Mutations in an antibody Fv against a bacterial DUF433 protein

The target was a bacterial protein containing a DUF433 domain. Its site was a patch of helices and loops, mixing hydrophobic side chains with a few charged ones.

The target sequence: MKFDRITFDPLVMGGKPCIRGMRITVGMIVGLIASGVNKEEILKLYPYLEPEDIDQALAYAAWRAEEIEISEVESKKVA

The starting antibody: VH: QVQLVQSGPEVKKPGASVKVSCKASGYLFRAHEISWVRQAPGQGLEWLGWISPFDGFTNYAQKFQGRVTMTTDTSTSTASMELRSLRSDDTAVYYCAREMLGPPEGFTKPPDDYFVPWGQGTLVTVSS VL: DIQMTQSPVSLSASVGDRVTITCRASQSVGKNLNWYQQKPGRAPKLLIYYNSRLATGGPSRFSGRGSETEFSLTISSLQPEDFATYYCQQDFRDPFTFGQGTKLEIK

Here is the predicted structure of the unmutated complex.
Amino acid sequence: MKFDRITFDPLVMGGKPCIRGMRITVGMIVGLIASGVNKEEILKLYPYLEPEDIDQALAYAAWRAEEIEISEVESKKVA
Amino acid sequence: QVQLVQSGPEVKKPGASVKVSCKASGYLFRAHEISWVRQAPGQGLEWLGWISPFDGFTNYAQKFQGRVTMTTDTSTSTASMELRSLRSDDTAVYYCAREMLGPPEGFTKPPDDYFVPWGQGTLVTVSS
Amino acid sequence: DIQMTQSPVSLSASVGDRVTITCRASQSVGKNLNWYQQKPGRAPKLLIYYNSRLATGGPSRFSGRGSETEFSLTISSLQPEDFATYYCQQDFRDPFTFGQGTKLEIK
Repeated sequence: MKFDRITFDPLVMGGKPCIRGMRITVGMIVGLIASGVNKEEILKLYPYLEPEDIDQALAYAAWRAEEIEISEVESKKVA
Repeated sequence: QVQLVQSGPEVKKPGASVKVSCKASGYLFRAHEISWVRQAPGQGLEWLGWISPFDGFTNYAQKFQGRVTMTTDTSTSTASMELRSLRSDDTAVYYCAREMLGPPEGFTKPPDDYFVPWGQGTLVTVSS
Repeated sequence: DIQMTQSPVSLSASVGDRVTITCRASQSVGKNLNWYQQKPGRAPKLLIYYNSRLATGGPSRFSGRGSETEFSLTISSLQPEDFATYYCQQDFRDPFTFGQGTKLEIK
């Protein structure tokens, strides 16, 4: 999946994944959704945001949440 | 109608600590960083650092690293800055400001509204 | 840190004058350069953001130009309320940094 709206810079928001170089993080978008702030309200909070920004932030977060820690399983097998 | 209202003036002796508070209203507090900026009498603006109310992450200017602590309390929408080991050259007005996200890369059309609200300032006087 | 250097440090002018204040960055900040106006006893007010864009409520007589390391603020026709101190500030990279200020005084 292509995340062309997700940006990384160590000197912006501590290197957290941000939206199109803006000082708003994927984590902030996801956290607002989780606390009950809907997409329409988020778009009003951040005047440069677009609906696709929120969709990509959620998709990026879902992609990261599906990440598997294979190294720990392999370490146990060896032991 | 975004407002940042700061705590009252402080008089301290060298070596003491001071804590300045900044109560925010009119916006979703955890959605924006708070910066702290000071201004010594007759001098320019000096940035101390920022804090994210979302997760408590801080970024301090190198000059203040080790002497400054910034915190937030989301239940009261309040940001605080503590400066320790005060010296006379810490005498200044201390401001809080709600940062804005900045325009996106490549974006050319400005939004209808863009502003960075500041608190009224808090005078901290350090004298023996 | 990115150092911001303003010139002149102070300036005297009359109502109706055209004035220009400059700001130089020690390294490129692209267009991530803001201008603040501050009147005595008041908090700074954002005037120009992203080099050339007026902040909410900013008068159209203010314009910003430049990119990378060289920037200017121009006031096309001074008004009595424009006598203040002006600061440039970069918000490209942490830590944010301010210029030392330019005091604009009535002649």

Structures and outcomes alike were computed, not measured in an assay. HC and LC mark the antibody's heavy and light chains, each numbered sequentially, and unmarked residues are the target's. Each trial was compared with the parent sequence, the best design up to that point.

1. We begin with leucine in place of HC Ala31, which lay against Tyr46 and made a backbone hydrogen bond to it. Relative to the parent sequence, the predicted interaction was weaker. The variant could not be placed reliably on the target, so crowding by the larger side chain is only a guess.

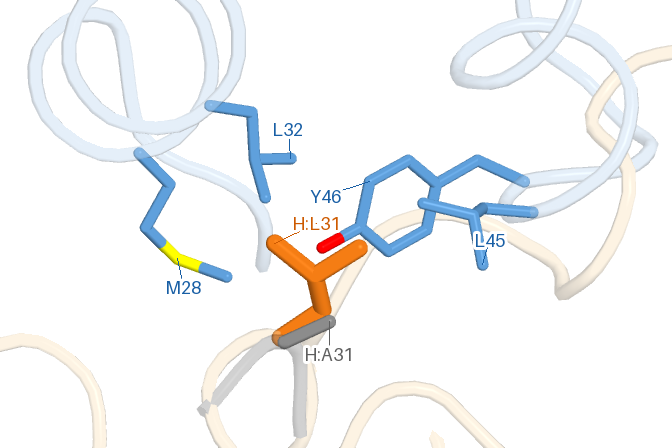
Leucine in place of HC Ala31, overlaid on the parent's pose near Met28, Leu32, Leu45 and Tyr46, with the old side chain gray, the new orange and the target blue. The close-ups each come from a single predicted structure, whose polar contacts are dashed; a bond that most other predictions lack is treated as absent in the text.

2. Next came phenylalanine in place of HC Pro103 and serine in place of HC Phe107, both of which rested on Tyr48. The computed verdict was roughly neutral. The new phenylalanine kept that contact, serine only grazed the ring, and neighbouring contacts with Arg23, Pro47 and Tyr48 disappeared. One mutation may have offset the other.

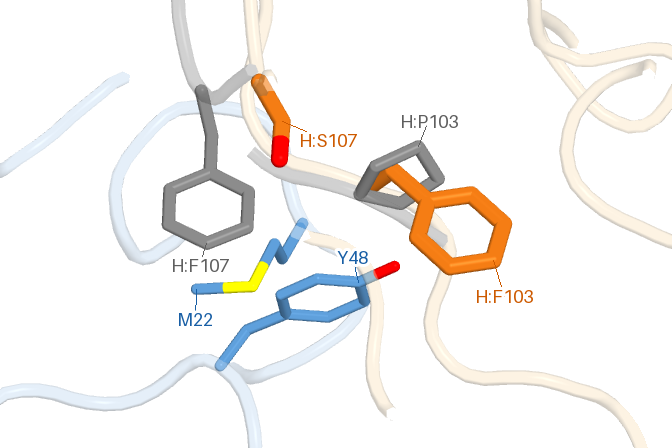
Phenylalanine and serine in place of HC Pro103 and HC Phe107, with Met22 and Tyr48.

3. Glycine went in place of HC Leu101, which touched Arg23, Ile24 and Tyr46. The binder showed a predicted gain in affinity and became the parent sequence. Glycine merely brushed Tyr48, so the contacts did not explain the gain; perhaps the loop settled more easily without the bulk.

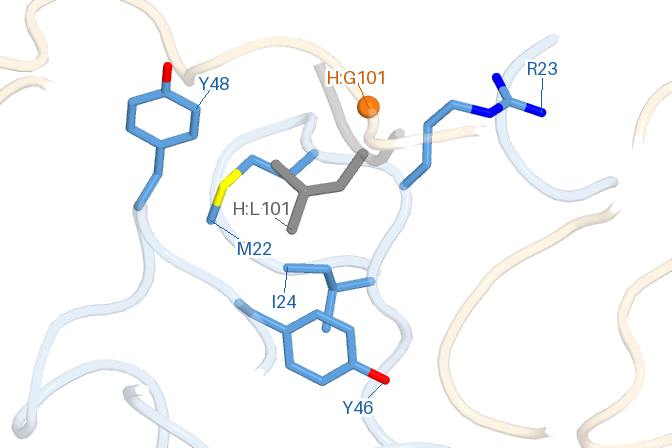
Glycine in place of HC Leu101, with Arg23, Ile24, Tyr46 and Tyr48.

4. Phenylalanine went in place of LC Asp91, which had no lasting target contact. The swap left a stronger predicted binder and was kept. The ring only grazed Tyr48, but contacts shifted elsewhere: HC Trp50 gained Arg23, for instance, and HC Thr108 replaced HC Phe107 against Tyr48. Removing a charge beside that aromatic ring may have helped.

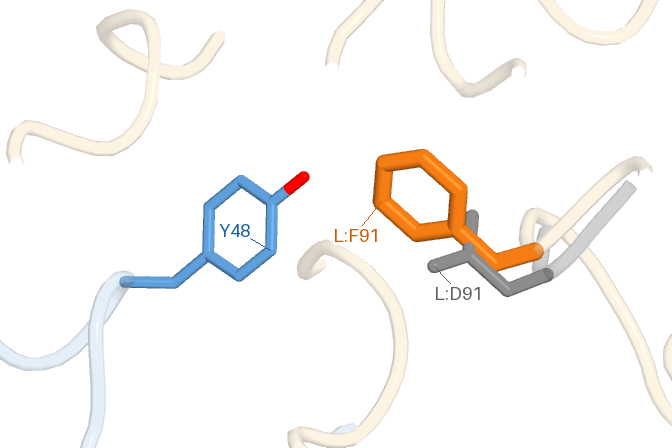
Phenylalanine in place of LC Asp91 near Tyr48, with the parent overlaid on the new pose.

5. This trial put serine in place of HC Gly102 and isoleucine in place of LC Tyr50. Both originals skimmed Tyr48, and the glycine also Met22. The variant was predicted to bind more weakly. Serine lightly met Gly21 through Arg23 and Tyr48, while isoleucine settled against Tyr48. LC Asn32 lost its hydrogen bond to that tyrosine, a possible cost that could not be assigned to either mutation.

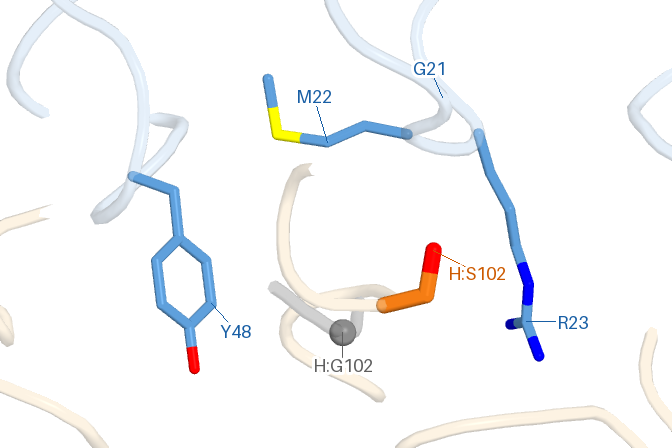
Serine in place of HC Gly102, with Gly21, Met22, Arg23 and Tyr48.

6. Now consider histidine in place of LC Pro95, which made no consistent target contact. This binder outperformed the parent sequence in the predictions and replaced it. Histidine made no steady contact either, but among other shifts LC Arg93 gained a salt bridge to Asp9, while LC Asn32 lost its bond to Tyr48. The benefit was probably indirect, through loop shape.

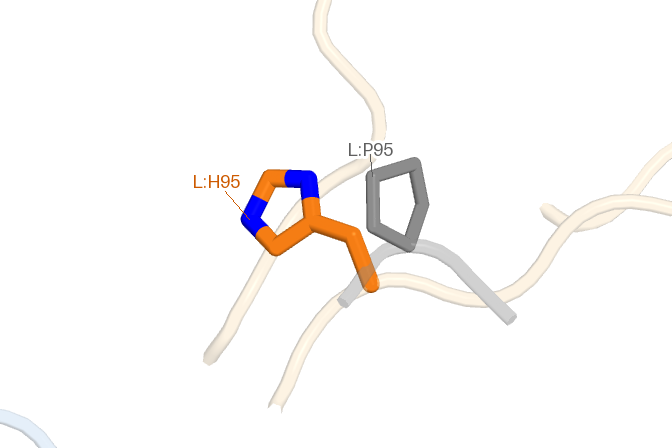
Histidine in place of LC Pro95, with the parent overlaid on the new pose and no target residue close enough to draw.

7. Glutamate went in place of HC Phe57, which covered Met13 and Gly14, and leucine in place of HC Pro104, which nestled against Arg20, Met22 and Tyr48. Together they made the modelled interaction far weaker. Glutamate kept Met13 and formed a salt bridge with Lys16, but leucine retained only Tyr48. New backbone hydrogen bonds nearby apparently could not repay the lost packing.

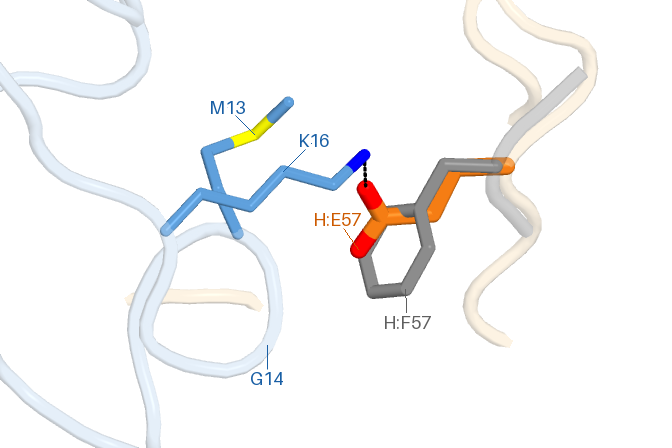
Glutamate in place of HC Phe57, with Met13, Gly14 and Lys16.

8. Leucine went in place of LC Arg93, which paired with Asp9, touched Leu11 and Val12, and made a backbone hydrogen bond to Arg23. The computed verdict was a loss. Leucine kept Leu11 and the backbone bond but gave up Asp9 and Val12, suggesting that arginine's charge and reach mattered.

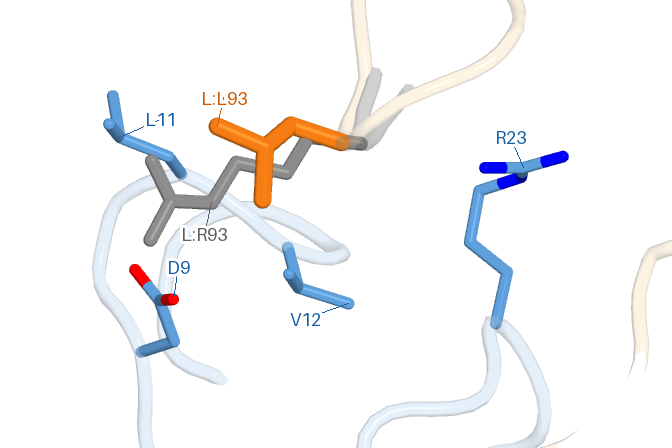
Leucine in place of LC Arg93, with Asp9, Leu11, Val12 and Arg23.

9. Then came valine in place of HC Phe57, which lay on Met13 and Gly14, and tyrosine in place of HC Pro103, which lay on Tyr48. The binder showed a loss of predicted affinity. Valine only grazed Lys16, and tyrosine Met22. Both positions had lost their packing, so either could have been responsible.

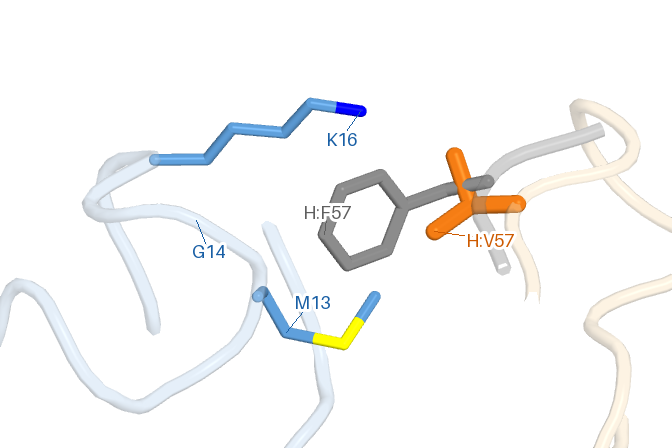
Valine in place of HC Phe57, with Met13, Gly14 and Lys16.

10. Tyrosine went in place of HC Leu28, which touched Leu45, and serine in place of HC Trp50, which leaned on Met13 and Arg23. The swaps left a weaker predicted binder. Tyrosine kept Leu45 and added Val37, whereas serine held nothing steadily. Losing the broad indole ring plausibly outweighed the added contact.

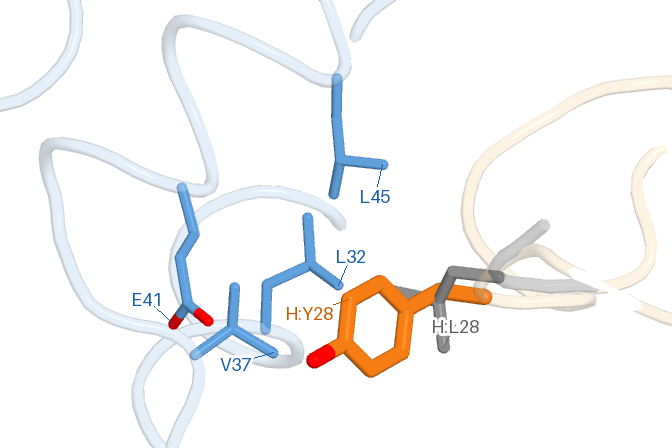
Tyrosine in place of HC Leu28, with Leu32, Val37, Glu41 and Leu45.

11. Proline went in place of HC Gly102, which skimmed Met22 and Tyr48. This variant was predicted to bind more weakly. Proline added only a faint contact with Arg23. Since the serine variant also fell short, the loop may have needed glycine's small size or backbone freedom.

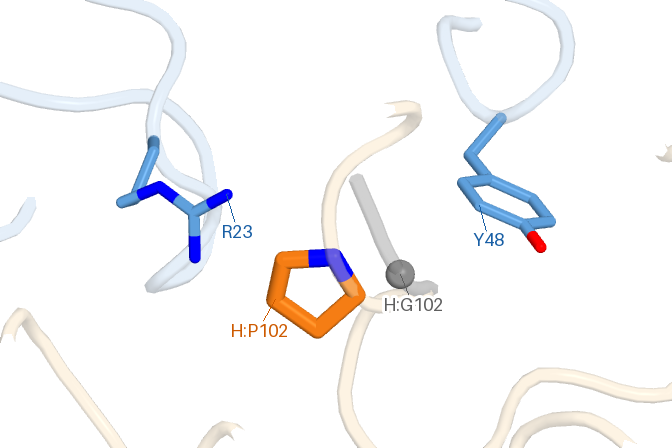
Proline in place of HC Gly102, with Arg23 and Tyr48.

12. In the framework, phenylalanine went in place of LC Tyr49, which just reached Tyr48. This binder roughly matched the parent sequence in predicted binding and was not kept. The light contact persisted, suggesting that the hydroxyl contributed little.

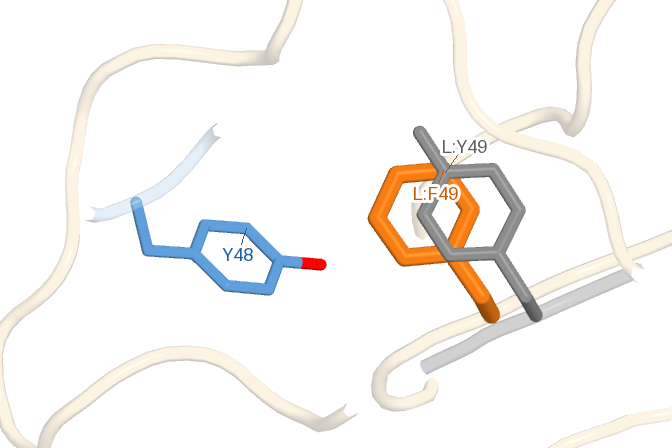
Phenylalanine in place of LC Tyr49, with Tyr48.

13. Isoleucine went in place of HC Pro104, which met Arg20, Met22 and Tyr48, and tyrosine in place of LC Phe96, which rested on Arg23. The modelled interaction became far weaker. Tyrosine added a hydrogen bond to Arg23, but isoleucine held only Tyr48, and HC Pro103 lost that ring. The same happened with leucine in trial 7, pointing to a need for proline at HC 104, though neither trial isolated it.

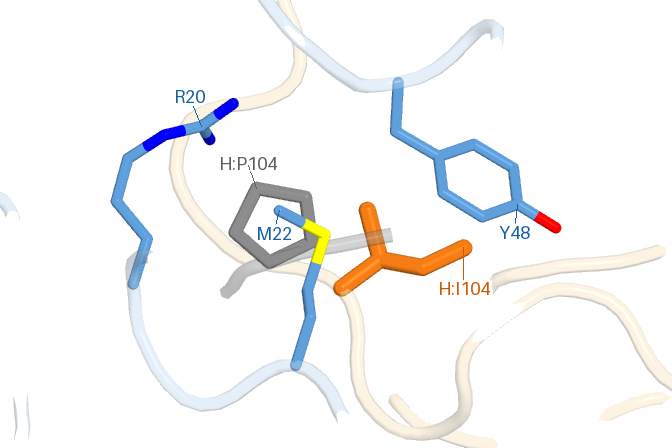
Isoleucine in place of HC Pro104, with Arg20, Met22 and Tyr48.

14. Leucine alone went in place of HC Phe57, which covered Met13 and Gly14. The computed verdict was about neutral, and the parent sequence stayed. Leucine kept Met13, which valine had lost, so a hydrophobic side chain of sufficient reach seemed enough.

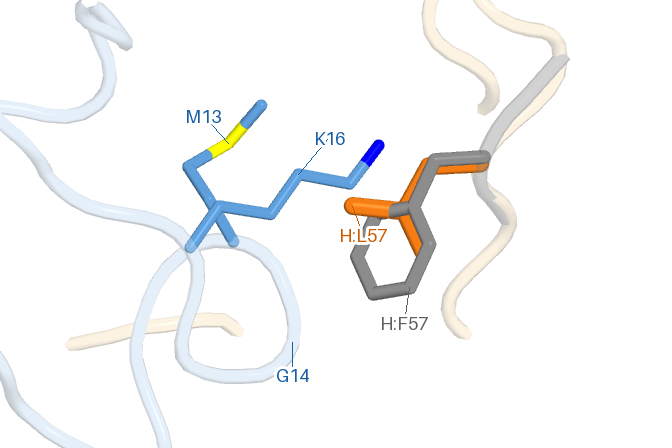
Leucine in place of HC Phe57, with Met13, Gly14 and Lys16.

15. Leucine went in place of HC Ser52 and aspartate in place of HC Pro110, neither of which had a stable target contact. The binder gained predicted affinity, and both mutations were carried forward. Leucine reached Met28, while aspartate found no steady partner. The hydrophobic contact was a plausible cause, but the two were never tested separately.

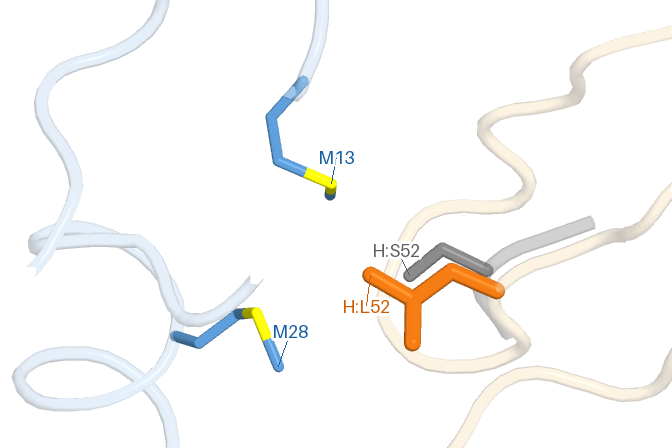
Leucine in place of HC Ser52, with Met13 and Met28.

16. Tyrosine went in place of LC Arg93, which engaged Asp9, Leu11, Val12 and Arg23, and phenylalanine in place of LC Asp94, which touched Val12 and hydrogen-bonded to the Met13 backbone. The swaps left a far weaker predicted binder. Tyrosine kept only Leu11, and phenylalanine lay against Val12 and Arg23, while LC Phe96 lost Arg23. The rings apparently could not replace the salt bridge and hydrogen bonds.

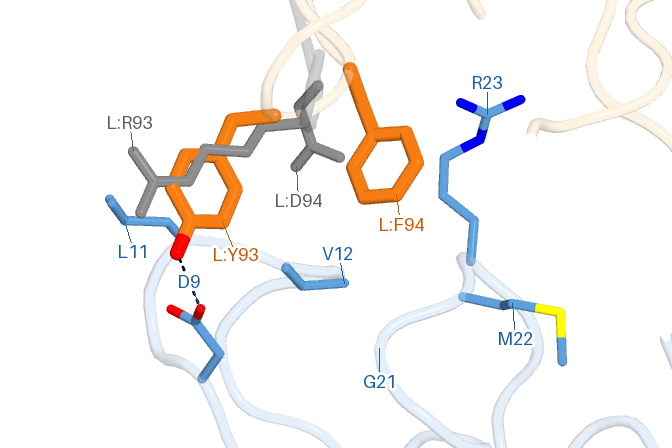
Tyrosine and phenylalanine in place of LC Arg93 and LC Asp94 near Asp9, Leu11, Val12 and Arg23, with the parent overlaid on the new pose.

The best design came from trial 15 and was predicted to bind far better than the start, with a confidently modelled interface. It carried leucine in place of HC Ser52, glycine in place of HC Leu101, aspartate in place of HC Pro110, phenylalanine in place of LC Asp91 and histidine in place of LC Pro95.

Its sequence: VH: QVQLVQSGPEVKKPGASVKVSCKASGYLFRAHEISWVRQAPGQGLEWLGWILPFDGFTNYAQKFQGRVTMTTDTSTSTASMELRSLRSDDTAVYYCAREMGGPPEGFTKDPDDYFVPWGQGTLVTVSS VL: DIQMTQSPVSLSASVGDRVTITCRASQSVGKNLNWYQQKPGRAPKLLIYYNSRLATGGPSRFSGRGSETEFSLTISSLQPEDFATYYCQQFFRDHFTFGQGTKLEIK

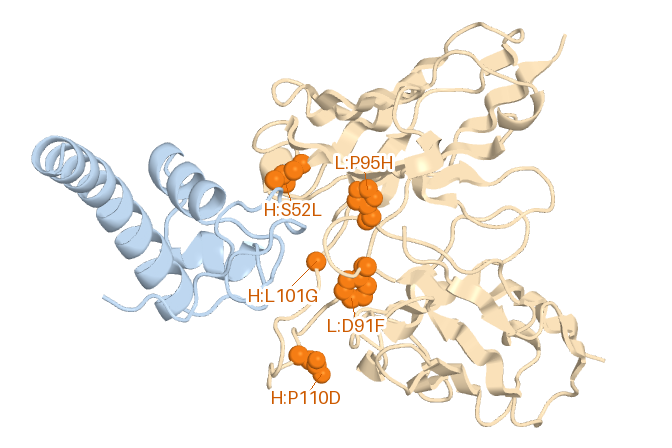
The whole final complex, with the target pale blue, the binder pale orange and the mutated side chains as orange spheres.

So what did this target want? The predictions favored rings around Pro47 and Tyr48, supplied by HC Pro103, HC Phe107, HC Pro111 and HC Tyr114, with HC Pro104 also reaching Arg20 and Met22. In the same loop they preferred glycine at HC 101 and HC 102. They favored sizeable hydrophobic side chains at HC 50 and HC 57 against Met13, and at HC 52 and HC 54 against Met28, with a small one at HC 31 beside Tyr46.

The target's charges had partners in the best model: LC Arg93 for Asp9, HC Asp55 for Lys16 and HC Glu33 for Arg23, although only the first was probed. The predictions argued against trading the polar pair at LC 93 and LC 94 for aromatics, stiffening HC 102 and, less certainly, replacing HC Pro104 or shrinking HC Trp50. An added hydrogen bond or salt bridge was no guarantee of better predicted binding when packing was lost alongside it.